Target: probable oligoribonuclease from Aphidomorpha.

Target sequence: MLKFNNLITKLKPINKLNFRRKMSITINPKRHEHNIVWFDGEMTGLDYNRHALIEAAIIITDKNLNILAESPNIIIHQSDEVLENMEDWPKKQHALSGLTENVRKSNISIEQADQILYEFIKPFTPKGFCPLAGNSIYMDRTFIRKYMPKLESHLSYRLIDVSTLKELFKRWKPEVHNAAPKKSFQHRALDDIKESVEELKYYKNCLKL

Starting minibinder: MTEEEQKARILELFGQVVDTVRRLYPGNDAYIEEVEEKAEKYAREGSLEVAIQLLTAVLRAVS

Predicted structure:
Amino acid sequence: MLKFNNLITKLKPINKLNFRRKMSITINPKRHEHNIVWFDGEMTGLDYNRHALIEAAIIITDKNLNILAESPNIIIHQSDEVLENMEDWPKKQHALSGLTENVRKSNISIEQADQILYEFIKPFTPKGFCPLAGNSIYMDRTFIRKYMPKLESHLSYRLIDVSTLKELFKRWKPEVHNAAPKKSFQHRALDDIKESVEELKYYKNCLKL
Amino acid sequence: MTEEEQKARILELFGQVVDTVRRLYPGNDAYIEEVEEKAEKYAREGSLEVAIQLLTAVLRAVS
């Protein structure tokens, strides 16, 4: 059995003098209310009442879209029943990518994924201030709201949905829309997030901001 | 990864968290203690994989 007390005796002593226990006070100079929490999740389908998250990742950016940190890709265990009830299109796609097999092998529950990602964003984000961001991020938000209460409770209720700008340029400036960077569909959650960040940078440049 | 390899990885990651926090954010050993408590909790209650992923996420957050 692993005992961290034995681990501590092998490391430098931790000073326990009169420090406040509040982690959020001034620990991370990158922490800011204008930081943006970028999320991408892979699901077994689009109905949050019937379907499940099977992979999730987060990237934190500042207001200028500079990447501050990247979480691990978290592959979330789901039962064989859940995986067999996937919609046909995601079932085919996740089988081809190997994600379905990795989900079966994962030892991380949805509750543990919630905790891990919450701990990841806490140093960057004051509670309630930082919006969730991505493409069509409303869909991801429905799954976060149902299955990831720690993460949900820490985020602002507001969204930065890159797809809103995509749809506006499609209507108002088709030449801008048609020239946007093509998605590679590399299908790792972190890679998909980075593509969404680059897409928003493209629109920001088009708006001369 | 064997149980022994997972324990070694946890030690390595926690050591990196300690070194990184003390170097970049001196005076924040209380945060290190909170991370330690959470990692120990998950190692006892769940798989060592969960503790590894937690420490990896923390290390990325503070680096």
């Amino acid at each position: 059995m692993l005992k961290f007390n034995n681990l501590i005796t092998k490391l430098k002593p931790i000073n326990k003098l009169n420090f406040r226990r509040k982690m959020s006070i001034t620990i991370n100079p990158k922490r800011h209310e204008h930081n943006i929490v970028w999320f991408d999740g892979e699901m077994t389908g689009l109905d949050y009442n019937r379907h499940a998250l099977i992979e999730a990742a987060i990237i934190i950016t500042d207001k200028n879209l500079n990447i501050l940190a990247e979480s691990p890709n978290i592959i979330i265990h789901q039962s064989d029943e859940v995986l067999e009830n996937m919609e046909d299109w995601p079932k085919k796609q996740h089988a081809l990518s190997g994600l379905t097999e990795n989900v079966r092998k994962s030892n991380i529950s949805i509750e543990q994924a919630d905790q891990i990602l919450y701990e990841f964003i806490k140093p960057f984000t004051p509670k309630g201030f930082c919006p969730l961001a991505g493409n069509s991020i409303y869909m991801d938000r429905t799954f976060i709201r149902k299955y990831m209460p720690k993460l949900e409770s820490h985020l602002s209720y507001r969204l930065i949905d890159v797809s809103t700008l995509k749809e506006l340029f499609k209507r108002w400036k088709p030449e801008v829309h048609n020239a946007a960077p093509k998605k590679s569909f590399q299908h790792r959650a972190l890679d998909d997030i980075k593509e969404s960040v680059e897409e928003l940078k493209y629109y920001k440049n088009c708006l001369k901001l | 990864m064997t149980e022994e390899e997972q324990k070694a990885r946890i030690l390595e990651l926690f050591g990196q968290v300690v070194d990184t926090v003390r170097r970049l954010y001196p005076g924040n050993d209380a945060y290190i203690e909170e991370v330690e408590e959470k990692a120990e909790k998950y190692a006892r209650e769940g798989s060592l994989e969960v503790a590894i992923q937690l420490l990896t996420a923390v290390l990325r957050a503070v680096s």

All structures here, and every verdict on how a change affects binding, are computed rather than measured.

## Step 1: Ala57

Problem: With the starting design as the baseline, what does changing the binder's Ala57 to Met do?

Solution: It ranks far worse and is dropped. Ala57, in helix 3, rests against the target's Pro72 and Phe120, whereas the Met variant cannot be placed reliably on the target. The longer side chain probably lacks room.

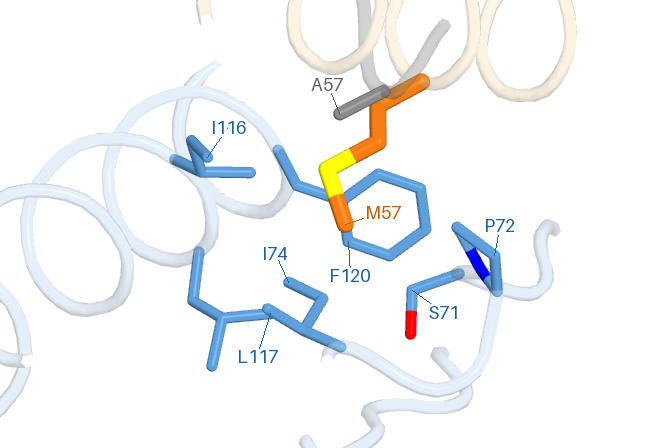
Ala57 to Met, with the old side chain gray, the new one orange and target residues, including Pro72 and Phe120, blue. These views use one predicted model apiece and draw its polar contacts as dashes; the description keeps to bonds found in a majority of the models.

## Step 2: Val50

Problem: How does the binder fare with Val50 to Ala, also in helix 3?

Solution: Predicted binding is greatly improved, and this becomes the baseline. Val50 touches the target's Ile108 and Gln112, while Ala keeps only Gln112. Among other adjustments, binder Ser47 gains a hydrogen bond to the backbone of target Asn107, and binder Lys38 reaches target Gln115. Trimming the branched side chain may let its neighbors settle closer.

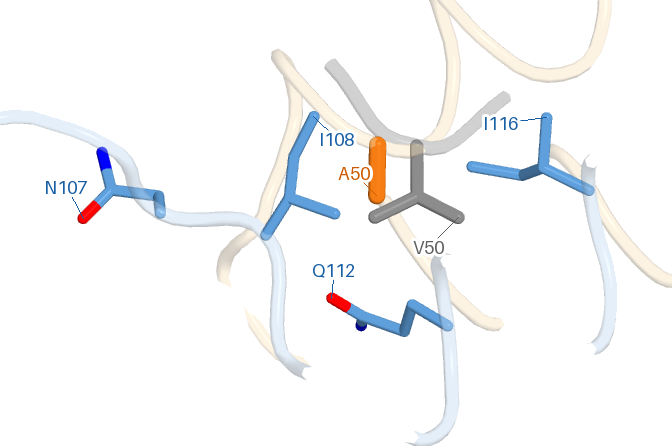
Val50 to Ala, beside target Asn107, Ile108, Gln112 and Ile116.

## Step 3: Leu54

Problem: What follows from Leu54 to Met in the middle of the binder's helix 3?

Solution: The variant comes out far behind in the prediction, so Leu stays. Leu54 lies against the target's Ile116 and Glu119, and with Met no dependable complex emerges. Both side chains are hydrophobic and similar in size, which suggests that leucine's branched shape matters.

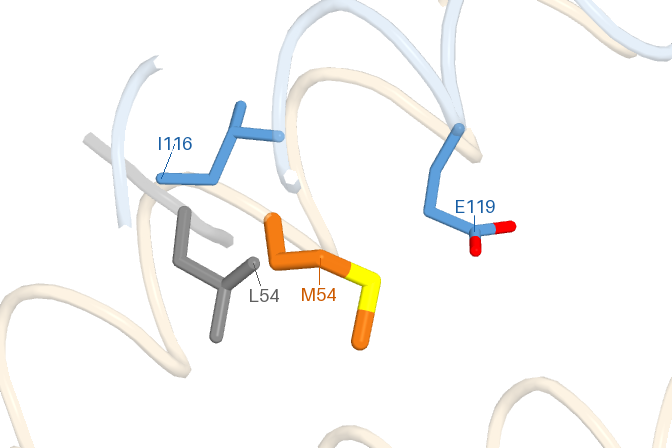
Leu54 to Met, with target Ile116 and Glu119.

## Step 4: Tyr25

Problem: What is the effect of Tyr25 to Ser, in the loop after the binder's first helix?

Solution: Predicted binding is essentially unchanged, and the baseline stands. Tyr25 contacts target Asn28, while Ser meets target Ile27, as do the binder's Val21 and Val62. A few contacts lapse elsewhere, so gains and losses may cancel.

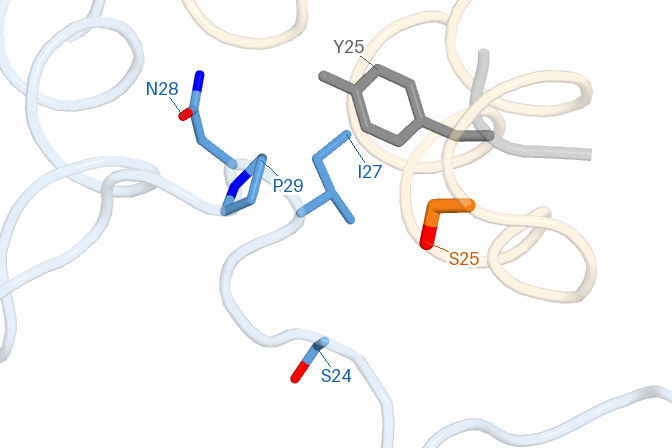
Tyr25 to Ser, near target Ile27, Asn28 and Pro29.

## Step 5: Tyr31

Problem: Where does Tyr31 to Asn, in helix 2, leave the binder?

Solution: The change is expected to reduce affinity sharply and is not kept. Tyr31 leans on the target's Ile25, but with Asn the binder's position becomes uncertain. A small polar amide presumably cannot cover this hydrophobic side chain as the ring does.

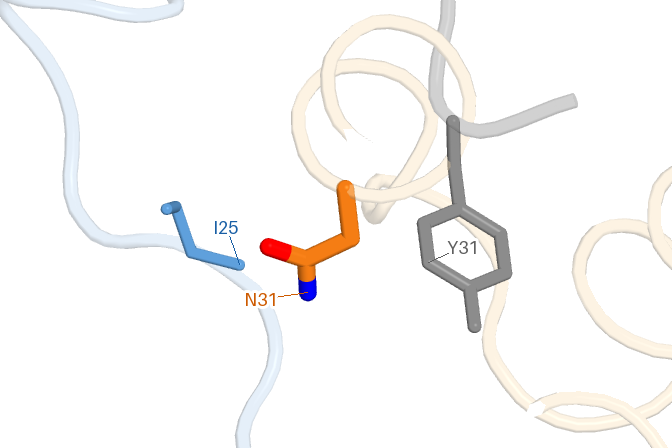
Tyr31 to Asn, next to target Ile25.

## Step 6: Glu49

Problem: How does Glu49 to Val, near the start of the binder's helix 3, compare with the baseline?

Solution: It ranks far worse, and Glu remains. Glu49 hydrogen-bonds to the backbone of target Asn107 and sits against target Ile108. The Val variant finds no convincing bound arrangement, perhaps because its short, nonpolar side chain cannot supply the same reach or hydrogen bonding.

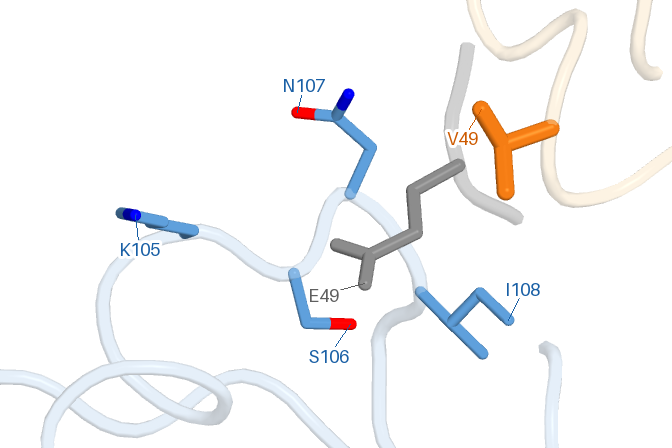
Glu49 to Val, alongside target Asn107 and Ile108.

## Step 7: Lys38

Problem: What happens with Lys38 to Asn in the binder's helix 2?

Solution: The two designs rank about level, so Lys is retained. Lys38 touches the target's Gln115 and forms a salt bridge with its Glu119, while Asn only grazes them. Binder Glu34 gains a salt bridge to target Lys122, which may compensate, though it also nears the like charge of Glu119.

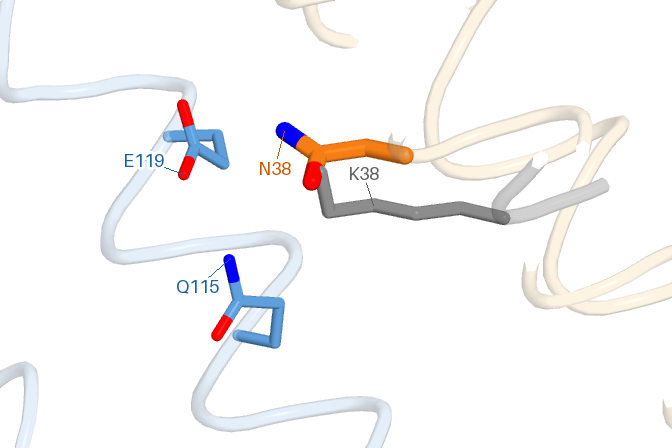
Lys38 to Asn, with target Gln115 and Glu119.

## Step 8: Arg60

Problem: What does Arg60 to His do, late in the binder's helix 3?

Solution: It is predicted to impair binding and is set aside. Arg60 hydrogen-bonds to the target backbone at Glu70 and Ser71 and lies along Ser71 and Pro72. His keeps only the bond to Glu70, and is probably too short to span this stretch.

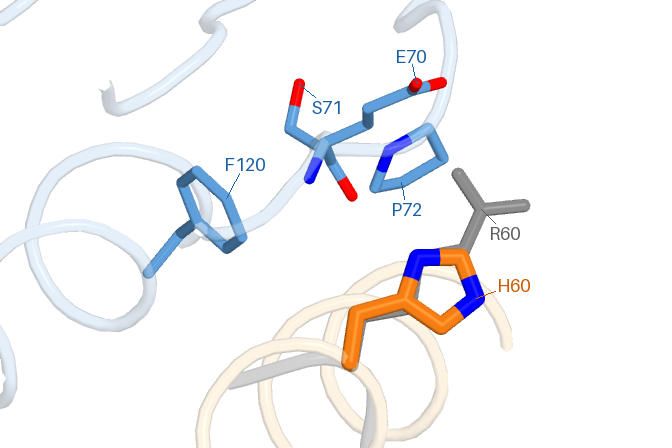
Arg60 to His, beside target Glu70, Ser71 and Pro72.

## Step 9: Ala61

Problem: How does the binder respond to Ala61 to Val, one position along?

Solution: Predicted binding is greatly reduced, so Ala stays. Ala61 nestles among the target's Phe120, Pro123 and Phe124, while Val yields no trustworthy placement. Although the patch is hydrophobic, it appears too tight for two more methyl groups.

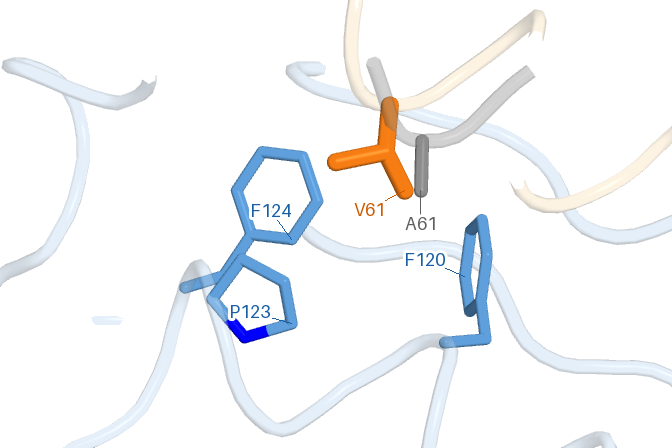
Ala61 to Val, with target Phe120, Pro123 and Phe124.

## Step 10: Glu36

Problem: What comes of Glu36 to Arg, a charge reversal in the binder's helix 2?

Solution: It comes out ahead in the prediction and becomes the baseline. Glu36 rests on target Phe4, whereas Arg merely brushes target Ile8. The binder shifts, losing contacts with target Leu2 and Leu11, while its Tyr31 meets target Ile27 and its Ser47 hydrogen-bonds to target Gln112. Arginine's own contacts do not explain the gain.

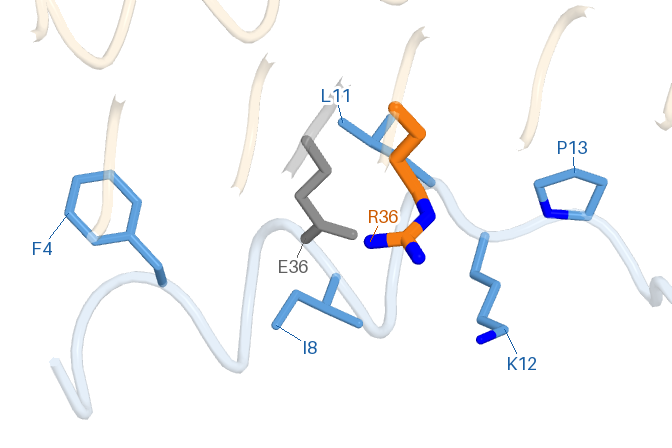
Glu36 to Arg, near target Phe4, Ile8 and Leu11.

## Step 11: Ile10

Problem: How does Ile10 to Phe, in the binder's helix 1, rank?

Solution: It ranks about the same and is not adopted. Ile10 has no consistent partner on the target, while Phe reaches the target's Phe4 and Ile8. Extra hydrophobic contact here seems to add little.

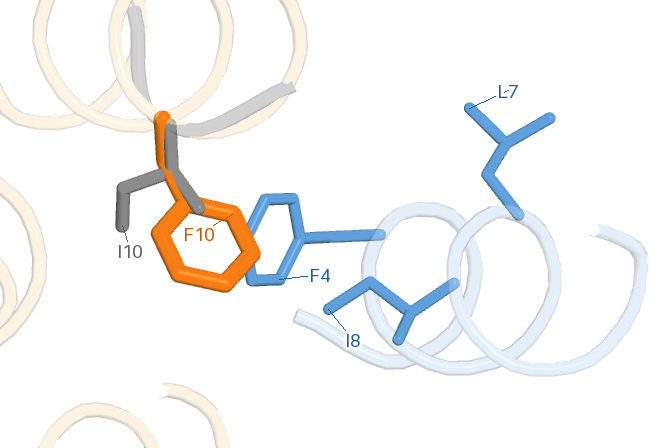
Ile10 to Phe, with target Phe4, Leu7 and Ile8.

## Step 12: Ala57

Problem: What is the result of changing the binder's Ala57 to Ile?

Solution: The change is predicted to impair binding severely, and the baseline holds. Alanine's fit against target Pro72 and Phe120 gives way to a complex too uncertain to interpret. Branched Ile fares like flexible Met, pointing to size as the likely obstacle.

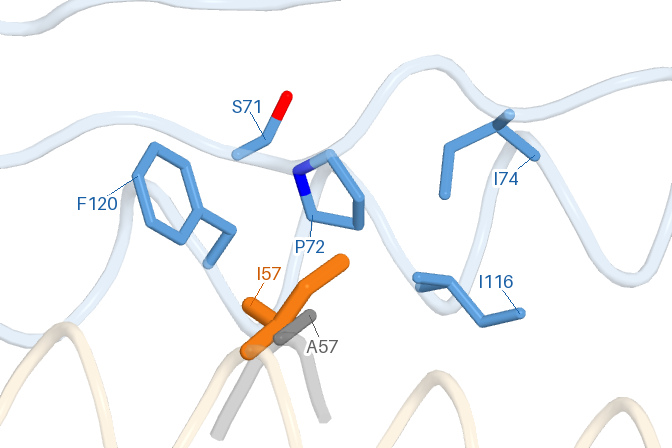
Ala57 to Ile, among target Pro72, Ile74, Ile116 and Phe120.

## Step 13: Tyr42

Problem: What does Tyr42 to Phe, which removes a hydroxyl from the binder's helix 2, do?

Solution: It is expected to enhance affinity and is carried forward. Tyr42 contacts only the target's Gln112, while Phe also lies against Gln115 and Ile116. Binder Glu45 replaces Ser47 in hydrogen-bonding to Gln112, and Ser47 bonds to the backbone of target Asn107. Without its polar tip, the ring may sit more snugly on the target helix.

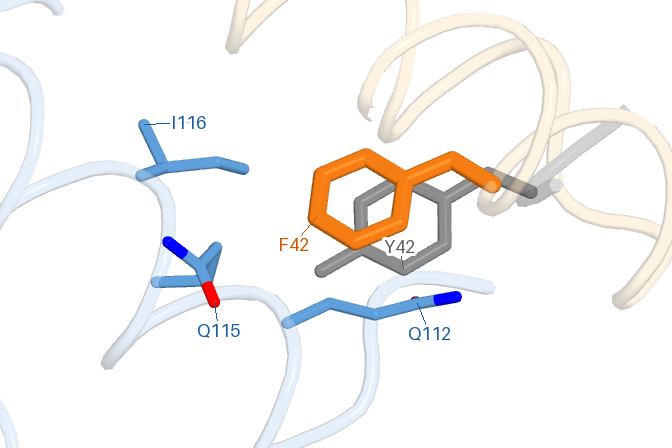
Tyr42 to Phe, beside target Gln112, Gln115 and Ile116.

## Step 14: Leu11

Problem: How does the design fare with Leu11 to Tyr in the binder's helix 1?

Solution: Predicted binding hardly moves, and Leu is kept. Binder Leu11 touches the target's Leu7 and Lys10. Tyr spreads over target Leu2, Phe4, Asn6 and Leu7 and hydrogen-bonds to the backbone at Lys3 and Asn6. As in step 11, more contact near the target's N-terminus brings no clear benefit.

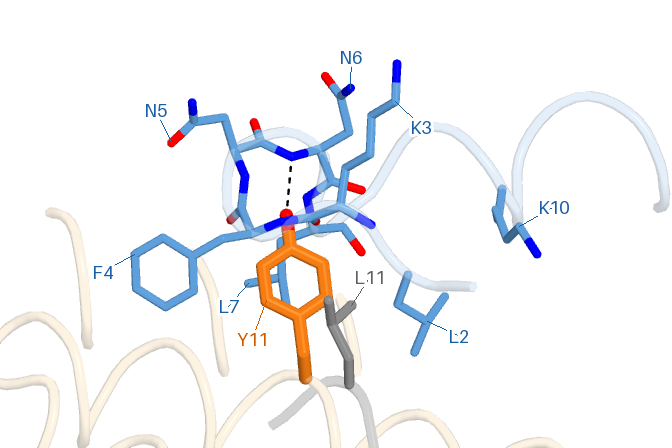
Binder Leu11 to Tyr, with target Leu2, Lys3, Phe4, Asn6 and Leu7.

## Step 15: Phe42

Problem: What happens when the binder takes a larger ring, Phe42 to Trp?

Solution: The prediction is roughly a tie, so Phe stays. Both rings cover the target's Gln112, Gln115 and Ile116, although nearby hydrogen bonds rearrange. The site seems to have room for Trp but offers it no new partner.

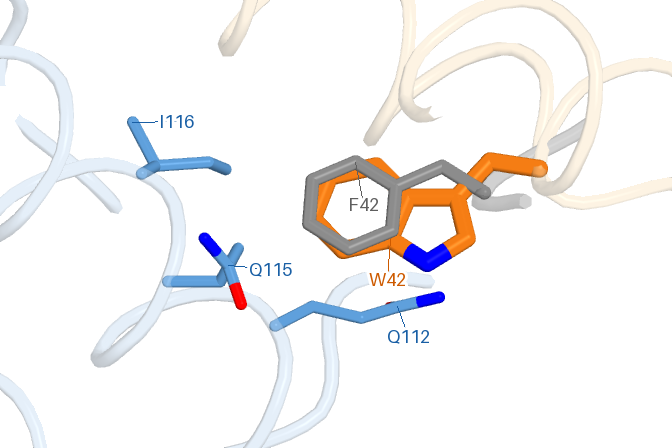
Phe42 to Trp, against target Gln112, Gln115 and Ile116.

## Step 16: Ala57

Problem: Where does Ala57 to Trp leave the binder?

Solution: It lands far behind in the prediction and is discarded. Ala fits against target Pro72 and Phe120, but no reliable binding position is found with Trp. This agrees with the crowding inferred for Met and Ile.

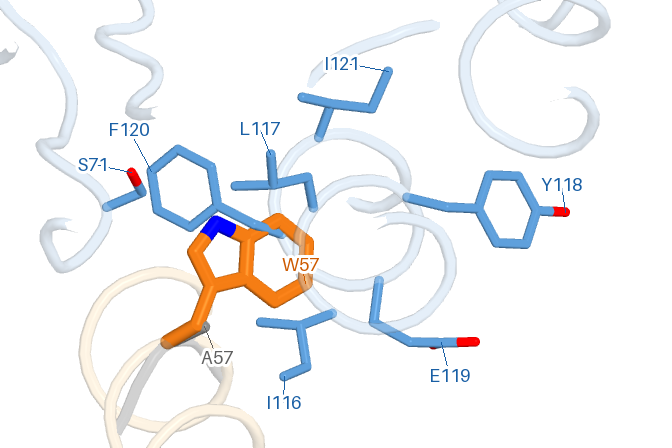
Ala57 to Trp, laid onto the earlier design's pose, near target Ile116, Glu119 and Phe120.

## Step 17: Arg36

Problem: What does Arg36 to Glu, restoring the binder's starting residue, do now?

Solution: It ranks about the same, and Arg remains. In this baseline, Arg36 hydrogen-bonds to the backbone of target Leu11 and lies along the target from Leu11 to Pro13. With Glu the binder shifts, and the side chain meets target Phe4 and Ile8 instead. Either arrangement seems workable, so the advantage in step 10 is uncertain or depends on context.

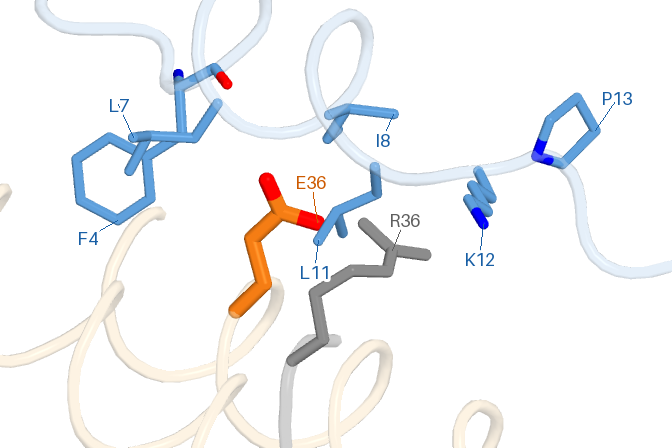
Arg36 to Glu, with target Phe4, Ile8, Leu11, Lys12 and Pro13.

## Step 18: Ala57

Problem: How does Ala57 to Ile fare now that the binder carries Phe42?

Solution: Predicted binding is again greatly reduced, and Ala is retained. This time the complex can be read: Ile keeps alanine's target partners, Pro72 and Phe120, and adds Ser71, Ile116 and Glu119. However, binder Gln53 loses its hydrogen bond to the backbone of target Asn73, and binder Leu54 and Lys38 part from target Ile116 and Gln115, respectively. The added bulk seems to pry its neighbors away.

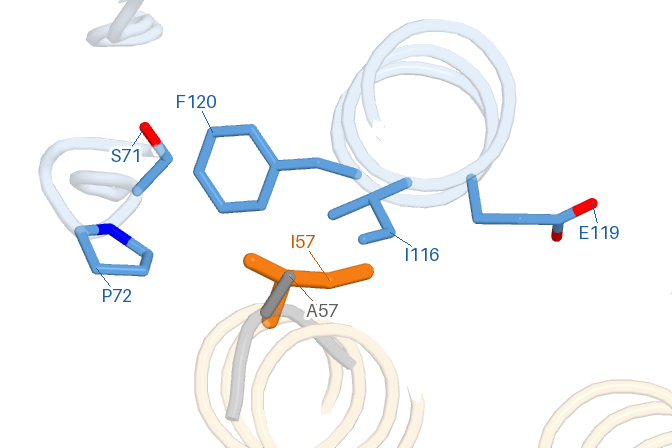
Ala57 to Ile, among target Ser71, Pro72, Ile116, Glu119 and Phe120.

## What the target wants

The best design combines Val50 to Ala, Glu36 to Arg and Tyr42 to Phe. It ranks far better than the start, and its interface is predicted with confidence.

Final sequence: MTEEEQKARILELFGQVVDTVRRLYPGNDAYIEEVREKAEKFAREGSLEAAIQLLTAVLRAVS

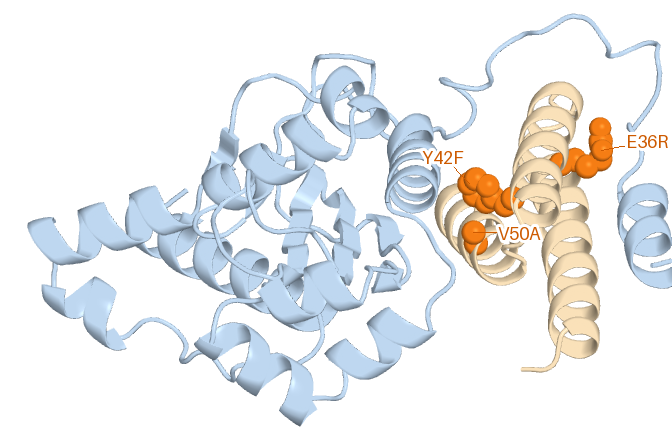
The whole final complex, with the target pale blue, the binder pale orange and side chains that differ from the start as orange spheres.

The predictions favor a binder whose helix 3 lies close against the target. That calls for Ala at binder positions 50, 57 and 61, facing the target's Gln112, Pro72, Phe120 and Phe124, with binder Leu54 on target Ile116 and Glu119. At either end of this helix, they favor long polar side chains, Glu49 and Arg60, at positions that hydrogen-bond to the target backbone.

On the binder's helix 2, they favor aromatic rings: Tyr at 31, near target Ile25 and Ile27, and Phe or Trp at 42, against target Gln112, Gln115 and Ile116. The preference for Arg at 36 is less certain, and binder positions 10, 11, 25 and 38 tolerate the alternatives tried.

The changes to avoid in the binder are added bulk at 50, 57 or 61, Met at 54, and shorter replacements such as Asn at 31, Val at 49 or His at 60. In these predictions, a close fit counts for more than extra contacts.